User: The target is a transposase zinc-ribbon domain-containing protein from Alphaproteobacteria, possibly just one domain of it: MAADLSNPIFHDETAAREWVEARVWPNGPVCPHCKEQNRATLMQGKTTRAGLYQCNACRQPFTVTVGTLYERSKVPLHTWLAVTFLMMSSKNGMSALQISHMIGRPYKTVWFLCHRIRESIRDNAATPLRPELAS

The starting binder is this nanobody: EVQLVESGGGLVQAGGSLGLSCSASGLIFSLVVMGWYRQAPGKQREFVARIFIDGDTDYADTVKGRFTISRDNAKNTVYLQMNSLKPEDTAVYYCSSTDLLFRDYWGQGTLVTVSS

The predicted pose of the binder on its target:
Amino acid sequence: MAADLSNPIFHDETAAREWVEARVWPNGPVCPHCKEQNRATLMQGKTTRAGLYQCNACRQPFTVTVGTLYERSKVPLHTWLAVTFLMMSSKNGMSALQISHMIGRPYKTVWFLCHRIRESIRDNAATPLRPELAS
Amino acid sequence: EVQLVESGGGLVQAGGSLGLSCSASGLIFSLVVMGWYRQAPGKQREFVARIFIDGDTDYADTVKGRFTISRDNAKNTVYLQMNSLKPEDTAVYYCSSTDLLFRDYWGQGTLVTVSS
């Protein structure tokens, strides 16, 4: 079975964000600041950043990326997901150069993403994906 | 909601064979690494096998050559074929799934008993 990047989460930022939200918040948004669940309003408007919530308890704004490796990244979430998918596709992974060619992003960008993803794997002791992805 | 449901456990004689399956729902099966772990009474849960998105596999040394993991993406199902079973293979076998956010999901387990 070959890696297949046709899923919209790998190229549509809205699809990627909604997918992450469904996984991180299976029971609705959780404010990362005050930890209240389902007490946030999705902010809407032409100039409002997509996926921005306002917590109704503590009044702080947030997105699903706060407190994650994606936080404050200039790289789109769908690109992070595509790189992760290709790294997880096989036991030995795919090189940053191969990934760069497949997704059409600069090698330095992909190399950085791979490095950050491997660091995240090493920090998660519960994952079945063990240190071989981190090397 | 992600659900993993194991089946196929039971009693089998040493030297025999048994096939386990794990049905997944609430996830996109083609985007996850699937695996099997086991836990014998009084012991820690240990890795058995995993199958990557491209079908590549990895096995614990104690089961290599005897166990085979496979997946059927059309049926959202992962399998563990266990051959040449030994009494020390007796355990509760758990299906696992790891998604692109490195979130781990676990089934409730299915008991395999290998009698001598």

Where does it sit?

Reply: Its CDR loops cover a largely hydrophobic helical patch, including target F10, W19, F85 and M88, and reach the loop carrying target S90 and K91. Numbering is sequential along each chain, not an antibody scheme. All structures and binding effects here are computed estimates that experiments would have to confirm.

User: Good or bad for binding: F52Y+G55L+L100W?

Reply: Very bad, by prediction, and no reliable pose emerges. In the starting binder, F52 rests on target S90 and K91, G55 has no lasting contact, and L100 nestles among target F10, W19, T84 and F85. Tryptophan may suit that pocket poorly, but any of the mutations could be responsible. The start remains the working design.

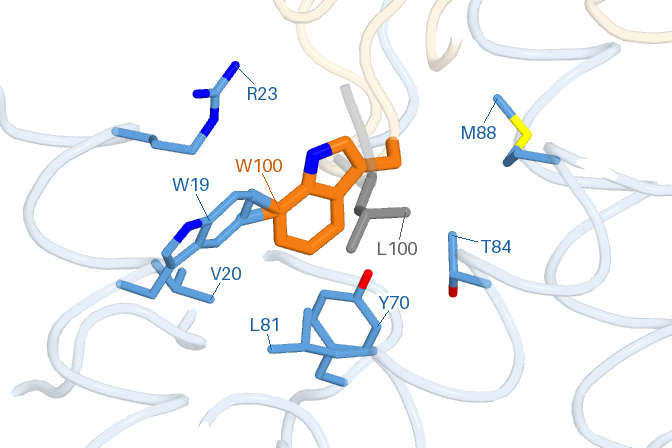
L100W near target W19, T84 and M88, with the old side chain gray, the new one orange and target residues blue. Dashes in these pictures mark polar contacts in a single prediction; the text counts only contacts that most of the models share.

User: Does Y105K improve binding, or is it a liability?

Reply: Neither; it's predicted to be neutral and isn't kept. Neither side chain engages the target steadily. Binder Y37 and T98 lose their packing on target P128 and L129, apparently at little cost.

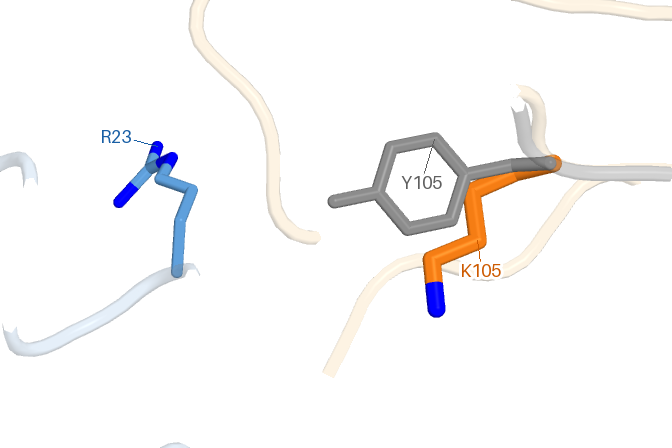
Y105K near target R23.

User: Rate S30K+F52L+S96M: helps, hurts, or neutral?

Reply: It hurts the prediction badly, so it's dropped. Binder L52 keeps target S90 and K91 and adds R130, while the new lysine and methionine only graze the target. Binder V33, Y37 and D58 lose packing, but no single cause stands out.

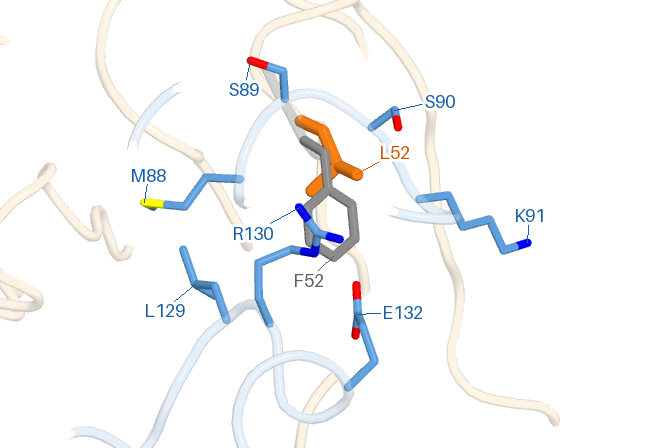
F52L near target S90, K91 and R130.

User: Assuming the L100D variant were built, would it beat the working design?

Reply: Probably not; it's predicted to fall far short, with no dependable pose. Leucine fills the hydrophobic pocket around target F10, W19 and F85. Aspartate likely fails there because burying an unpaired charge is costly.

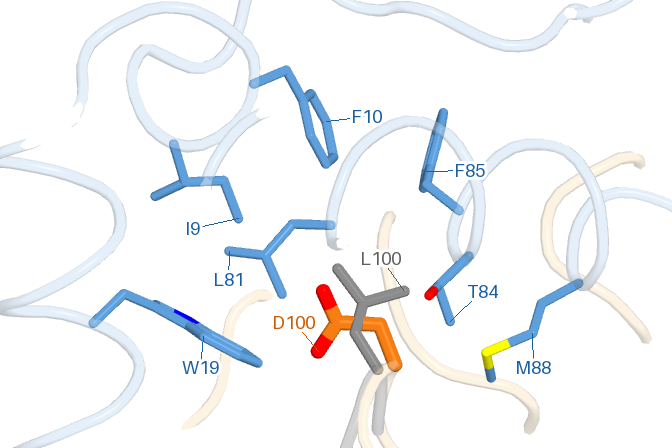
L100D, laid onto the earlier design's pose, near target F10, W19 and F85.

User: In what direction, if any, would I28Y+R50Y+D58E move binding?

Reply: Sharply downward in the model, so it's set aside. Binder R50's hydrogen bond to the target P128 backbone disappears, and E58 touches target K91 without the salt bridge D58 makes. Binder position 28 stays peripheral. The lost polar links may matter, though their effects can't be separated.

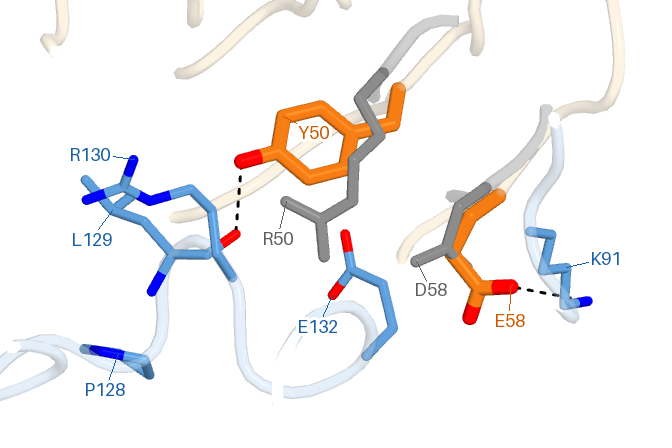
R50Y+D58E near target K91, P128 and R130.

User: What's your verdict on G26F: a help, a hindrance, or neither?

Reply: Neither, as predicted, so glycine stays. Both residues merely brush target R23, so the added ring finds little to pack against.

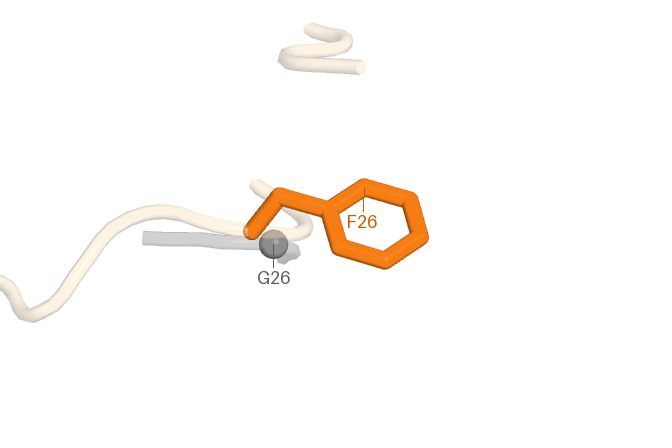
G26F, with no target residue close enough to be drawn.

User: Is D56L good or bad for binding?

Reply: Bad, according to the prediction, so aspartate stays. Binder D56 lies against target K91, whereas leucine here only skims target S90. A negative charge probably suits the neighboring lysine better, and new contacts from binder R50 to target L129 don't compensate.

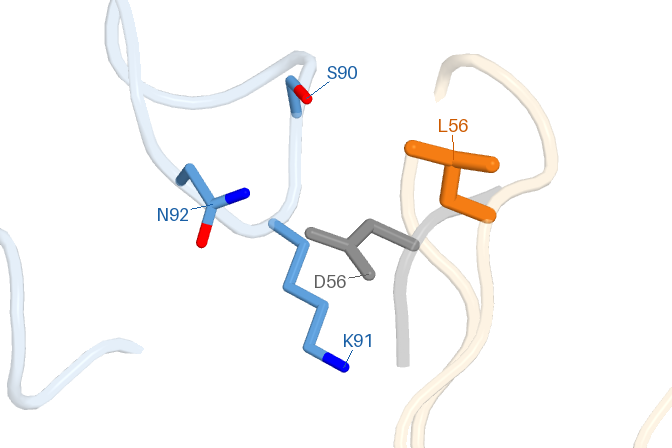
D56L near target S90 and K91.

User: Is F52T+D56L+L101M an improvement or a liability?

Reply: A large predicted liability, and it's discarded. Binder T52 loses the ring's packing on target S90 and K91, and binder I53 slips off target M88 and S89. Binder L56 does reach target K91 this time, and M101 adds target V24 to leucine's contacts. Shrinking position 52 may loosen CDR2, though D56L is already unfavorable alone.

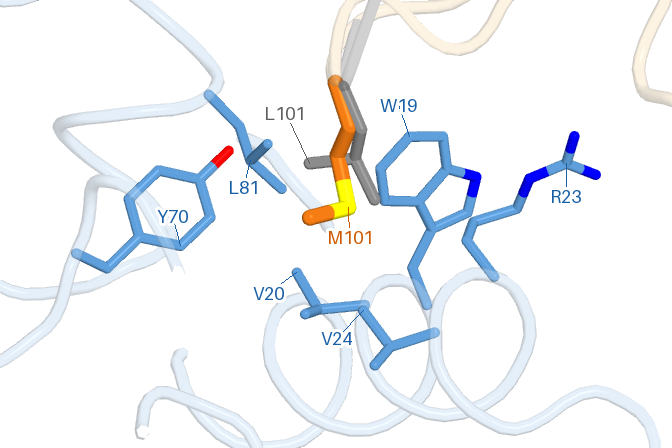
L101M near target W19, R23, V24 and Y70.

User: Does D54N help, hurt, or do nothing?

Reply: It helps, by prediction, and this variant becomes the working design. Asparagine keeps the backbone hydrogen bond to target S89 and the packing on S89 and S90, but loses the bond to target M1. Binder D56 gains target S90. The contacts don't clearly explain the benefit; perhaps a neutral amide is easier to tuck against these serines than a charge.

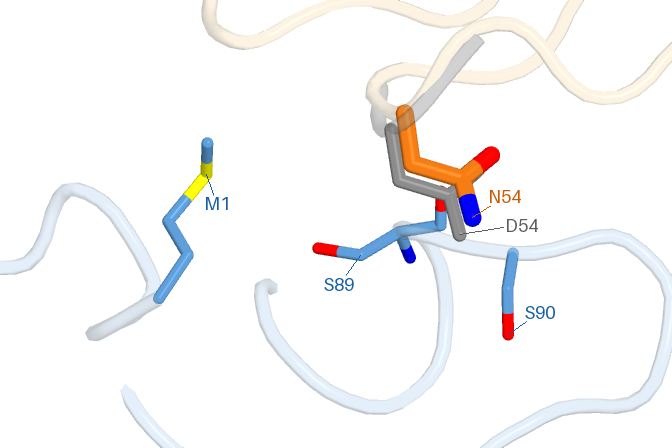
D54N near target M1, S89 and S90.

User: If built, would S30A+I53M+D104R beat the working design?

Reply: Most likely, yes; it's predicted to bind better and becomes the working design. Like isoleucine, binder M53 sits on target F85, M88 and S89, with a backbone hydrogen bond to S89. Binder F52 gains target S89, while A30 and R104 hardly reach the target. Flexible methionine may settle in better, but no mutation can claim the credit alone.

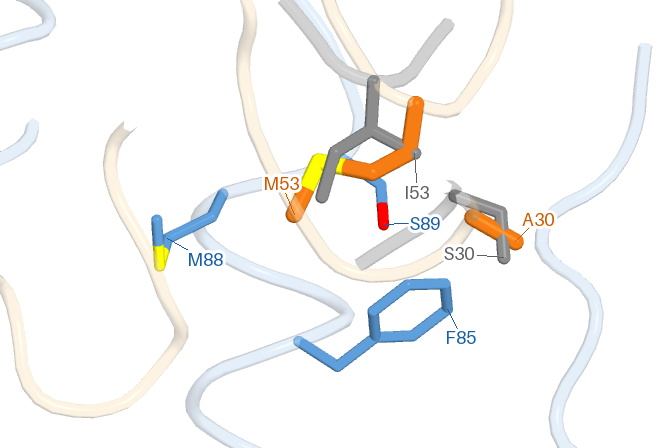
I53M+S30A near target F85, M88 and S89.

User: Which way would I28L+R50P+L100F move binding?

Reply: Far downward in the prediction, with no trustworthy pose, so it's dropped. In the working design, binder I28 is peripheral and R50 no longer has a steady contact. Proline could disturb the strand leading into CDR2, or phenylalanine could sit poorly in leucine's pocket.

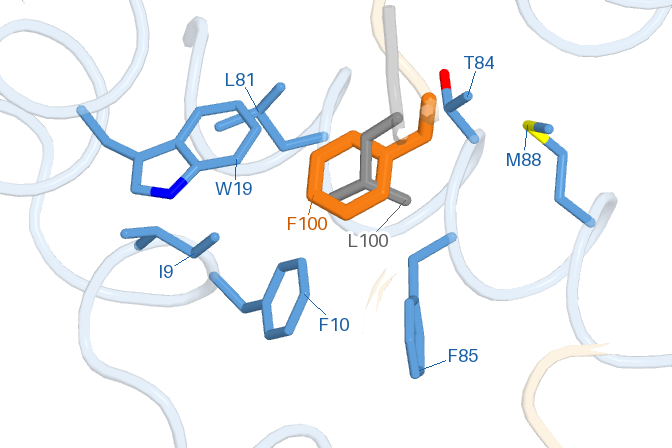
L100F near target F10, W19 and F85.

User: Would you call L100Y a help, a hindrance, or neither?

Reply: A major predicted hindrance, again without a reliable pose, so leucine stays. Tyrosine brings a rigid ring and a polar hydroxyl to the pocket at target F10, W19, T84 and F85, which seems to prefer a compact aliphatic side chain.

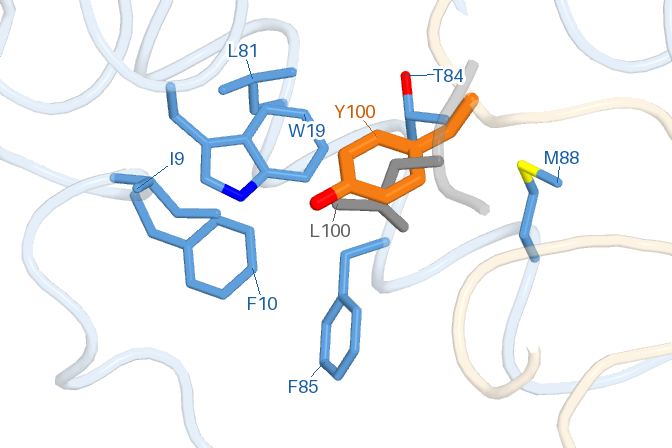
L100Y near target F10, W19, T84 and F85.

User: Good or bad: L31W+T57H+R104E?

Reply: Bad, in the model, and it isn't kept. Binder W31 retains leucine's partners, target I9, F10 and F85, and adds N7, W19 and a hydrogen bond to D4. Binder H57 only grazes target K91, E104 loses arginine's faint touch on target L129, and F52 loses target S89. Tryptophan's extra contacts don't secure a gain, and the cause of the drop is unclear.

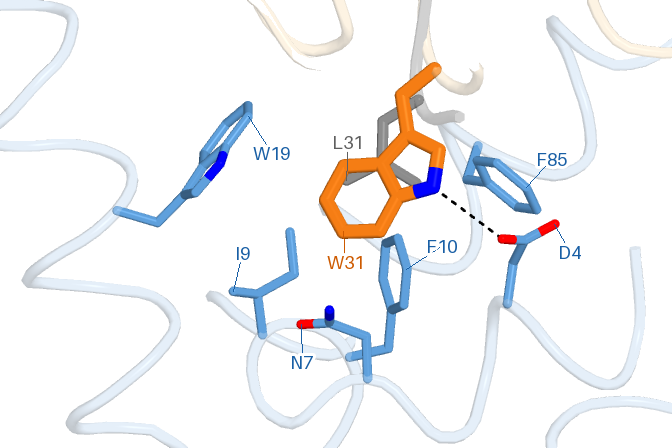
L31W near target D4, I9, F10 and F85.

User: Does L31R improve binding, or is it a liability?

Reply: It's a severe predicted liability, so leucine stays. Arginine forms a salt bridge with target D4 but abandons target I9, F10 and F85, and the pose shifts. That hydrophobic packing appears to be worth more than the charge pair.

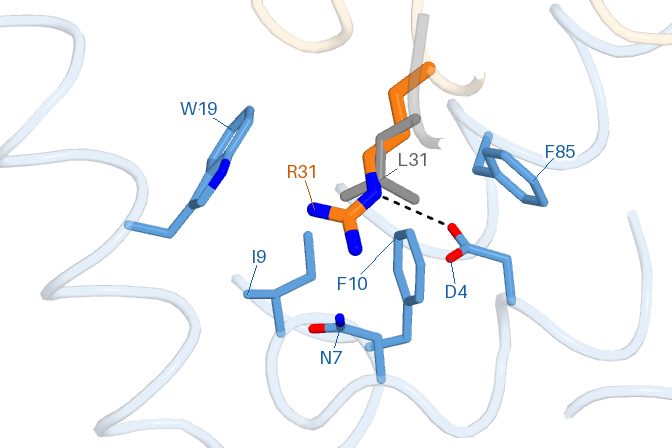
L31R near target D4, I9, F10 and F85.

User: Rate R50W+F52Y+R104L: helps, hurts, or neutral?

Reply: Neutral, by prediction, so the working design stands. Binder W50 gains packing on target P128 and R130. Binder Y52 loses target S89 but hydrogen-bonds to the P128 backbone, and L104 stays marginal. These added contacts with the target's tail bring no net benefit.

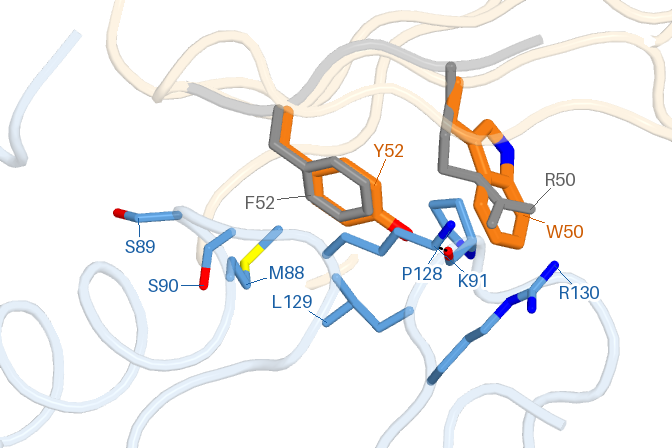
F52Y+R50W near target S90, K91, P128 and R130.

User: Would a variant with F52Y alone beat the working design?

Reply: Probably not; they're predicted to be even, and phenylalanine stays. Both rings lie on target S89, S90 and K91, so the hydroxyl seems tolerated without adding anything.

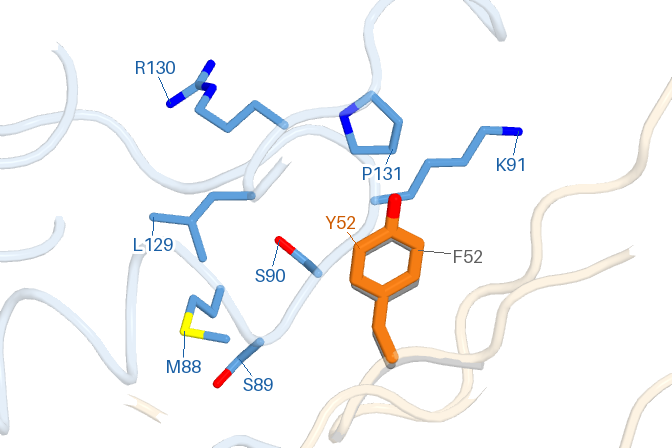
F52Y near target S89, S90 and K91.

User: In what direction would L100F+R103L+R104E move binding?

Reply: Steeply downward in the model, so it's rejected. Binder F100 keeps leucine's contacts and adds target I9, L81 and M88, but neighboring L101 loses target R23 and Y70. Binder L103 packs on target R23 without arginine's hydrogen bond to its backbone, and E104 has no steady contact. The ring may displace the loop, though the other mutations could contribute.

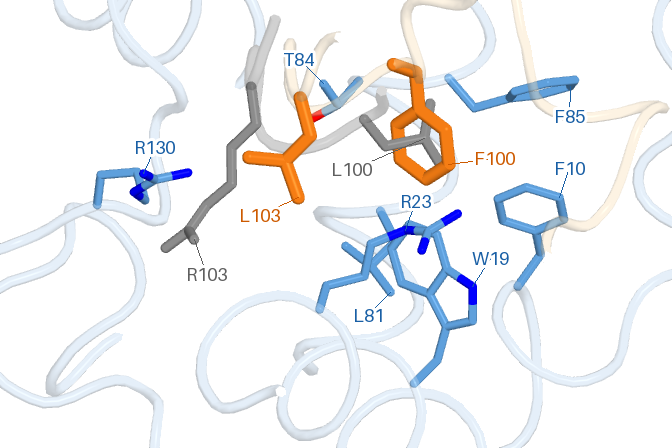
L100F+R103L near target F10, W19, R23 and F85.

User: What's your verdict on M53V+T57W+T98M?

Reply: A predicted hindrance, so it isn't kept. Binder V53 holds the backbone bond to target S89 but loses M88, which binder M98 now touches. Binder W57 scarcely meets target K91, and F52 loses target S89. Valine may be too short, although this variant doesn't isolate it.

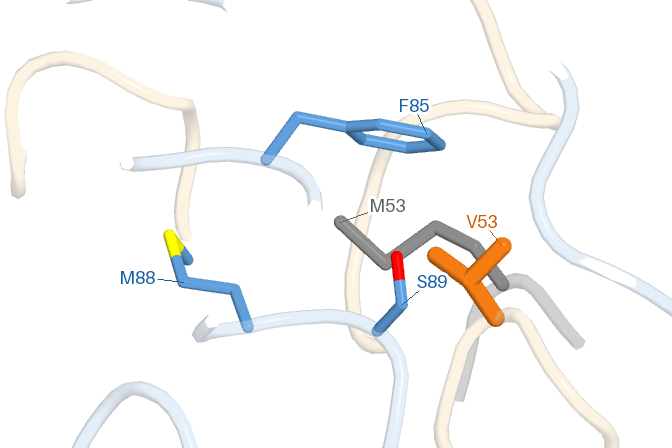
M53V near target F85, M88 and S89.

User: Which design comes out best overall?

Reply: The one carrying S30A+I53M+D54N+D104R, which has a confidently modelled interface and is predicted to bind better than the start: EVQLVESGGGLVQAGGSLGLSCSASGLIFALVVMGWYRQAPGKQREFVARIFMNGDTDYADTVKGRFTISRDNAKNTVYLQMNSLKPEDTAVYYCSSTDLLFRRYWGQGTLVTVSS

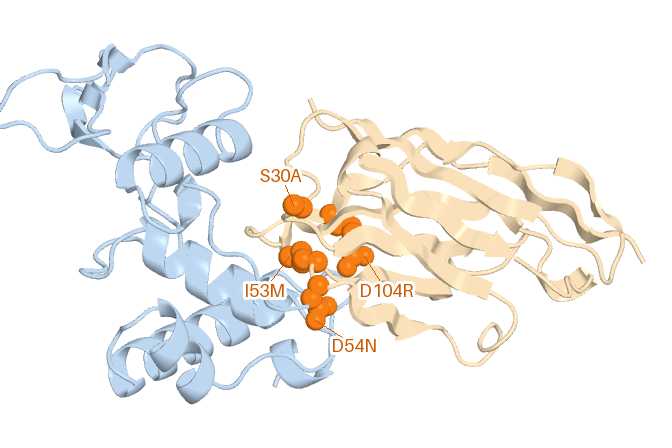
The final complex, with the target pale blue, the binder pale orange and side chains that differ from the start as orange spheres.

User: What does this target want from a binder?

Reply: The predictions favor a hydrophobic center, with binder L100 among target F10, W19, T84 and F85, and binder L31 on target I9, F10 and F85. Binder L101 and F102 extend that surface, and R103 hydrogen-bonds to the target R23 backbone, though none of these is tested alone.

Along target S89 to K91, they favor an aromatic ring at binder position 52 and neutral asparagine at 54. The best design also has methionine at 53 reaching target M88, and aspartates at 56 and 58 beside target K91.

Avoid a charge at binder 31 or 100, an aromatic ring at 100, and replacing the aspartate at 56 with a hydrophobe. Extra contacts alone, particularly with the target's tail, are no guarantee of stronger predicted binding.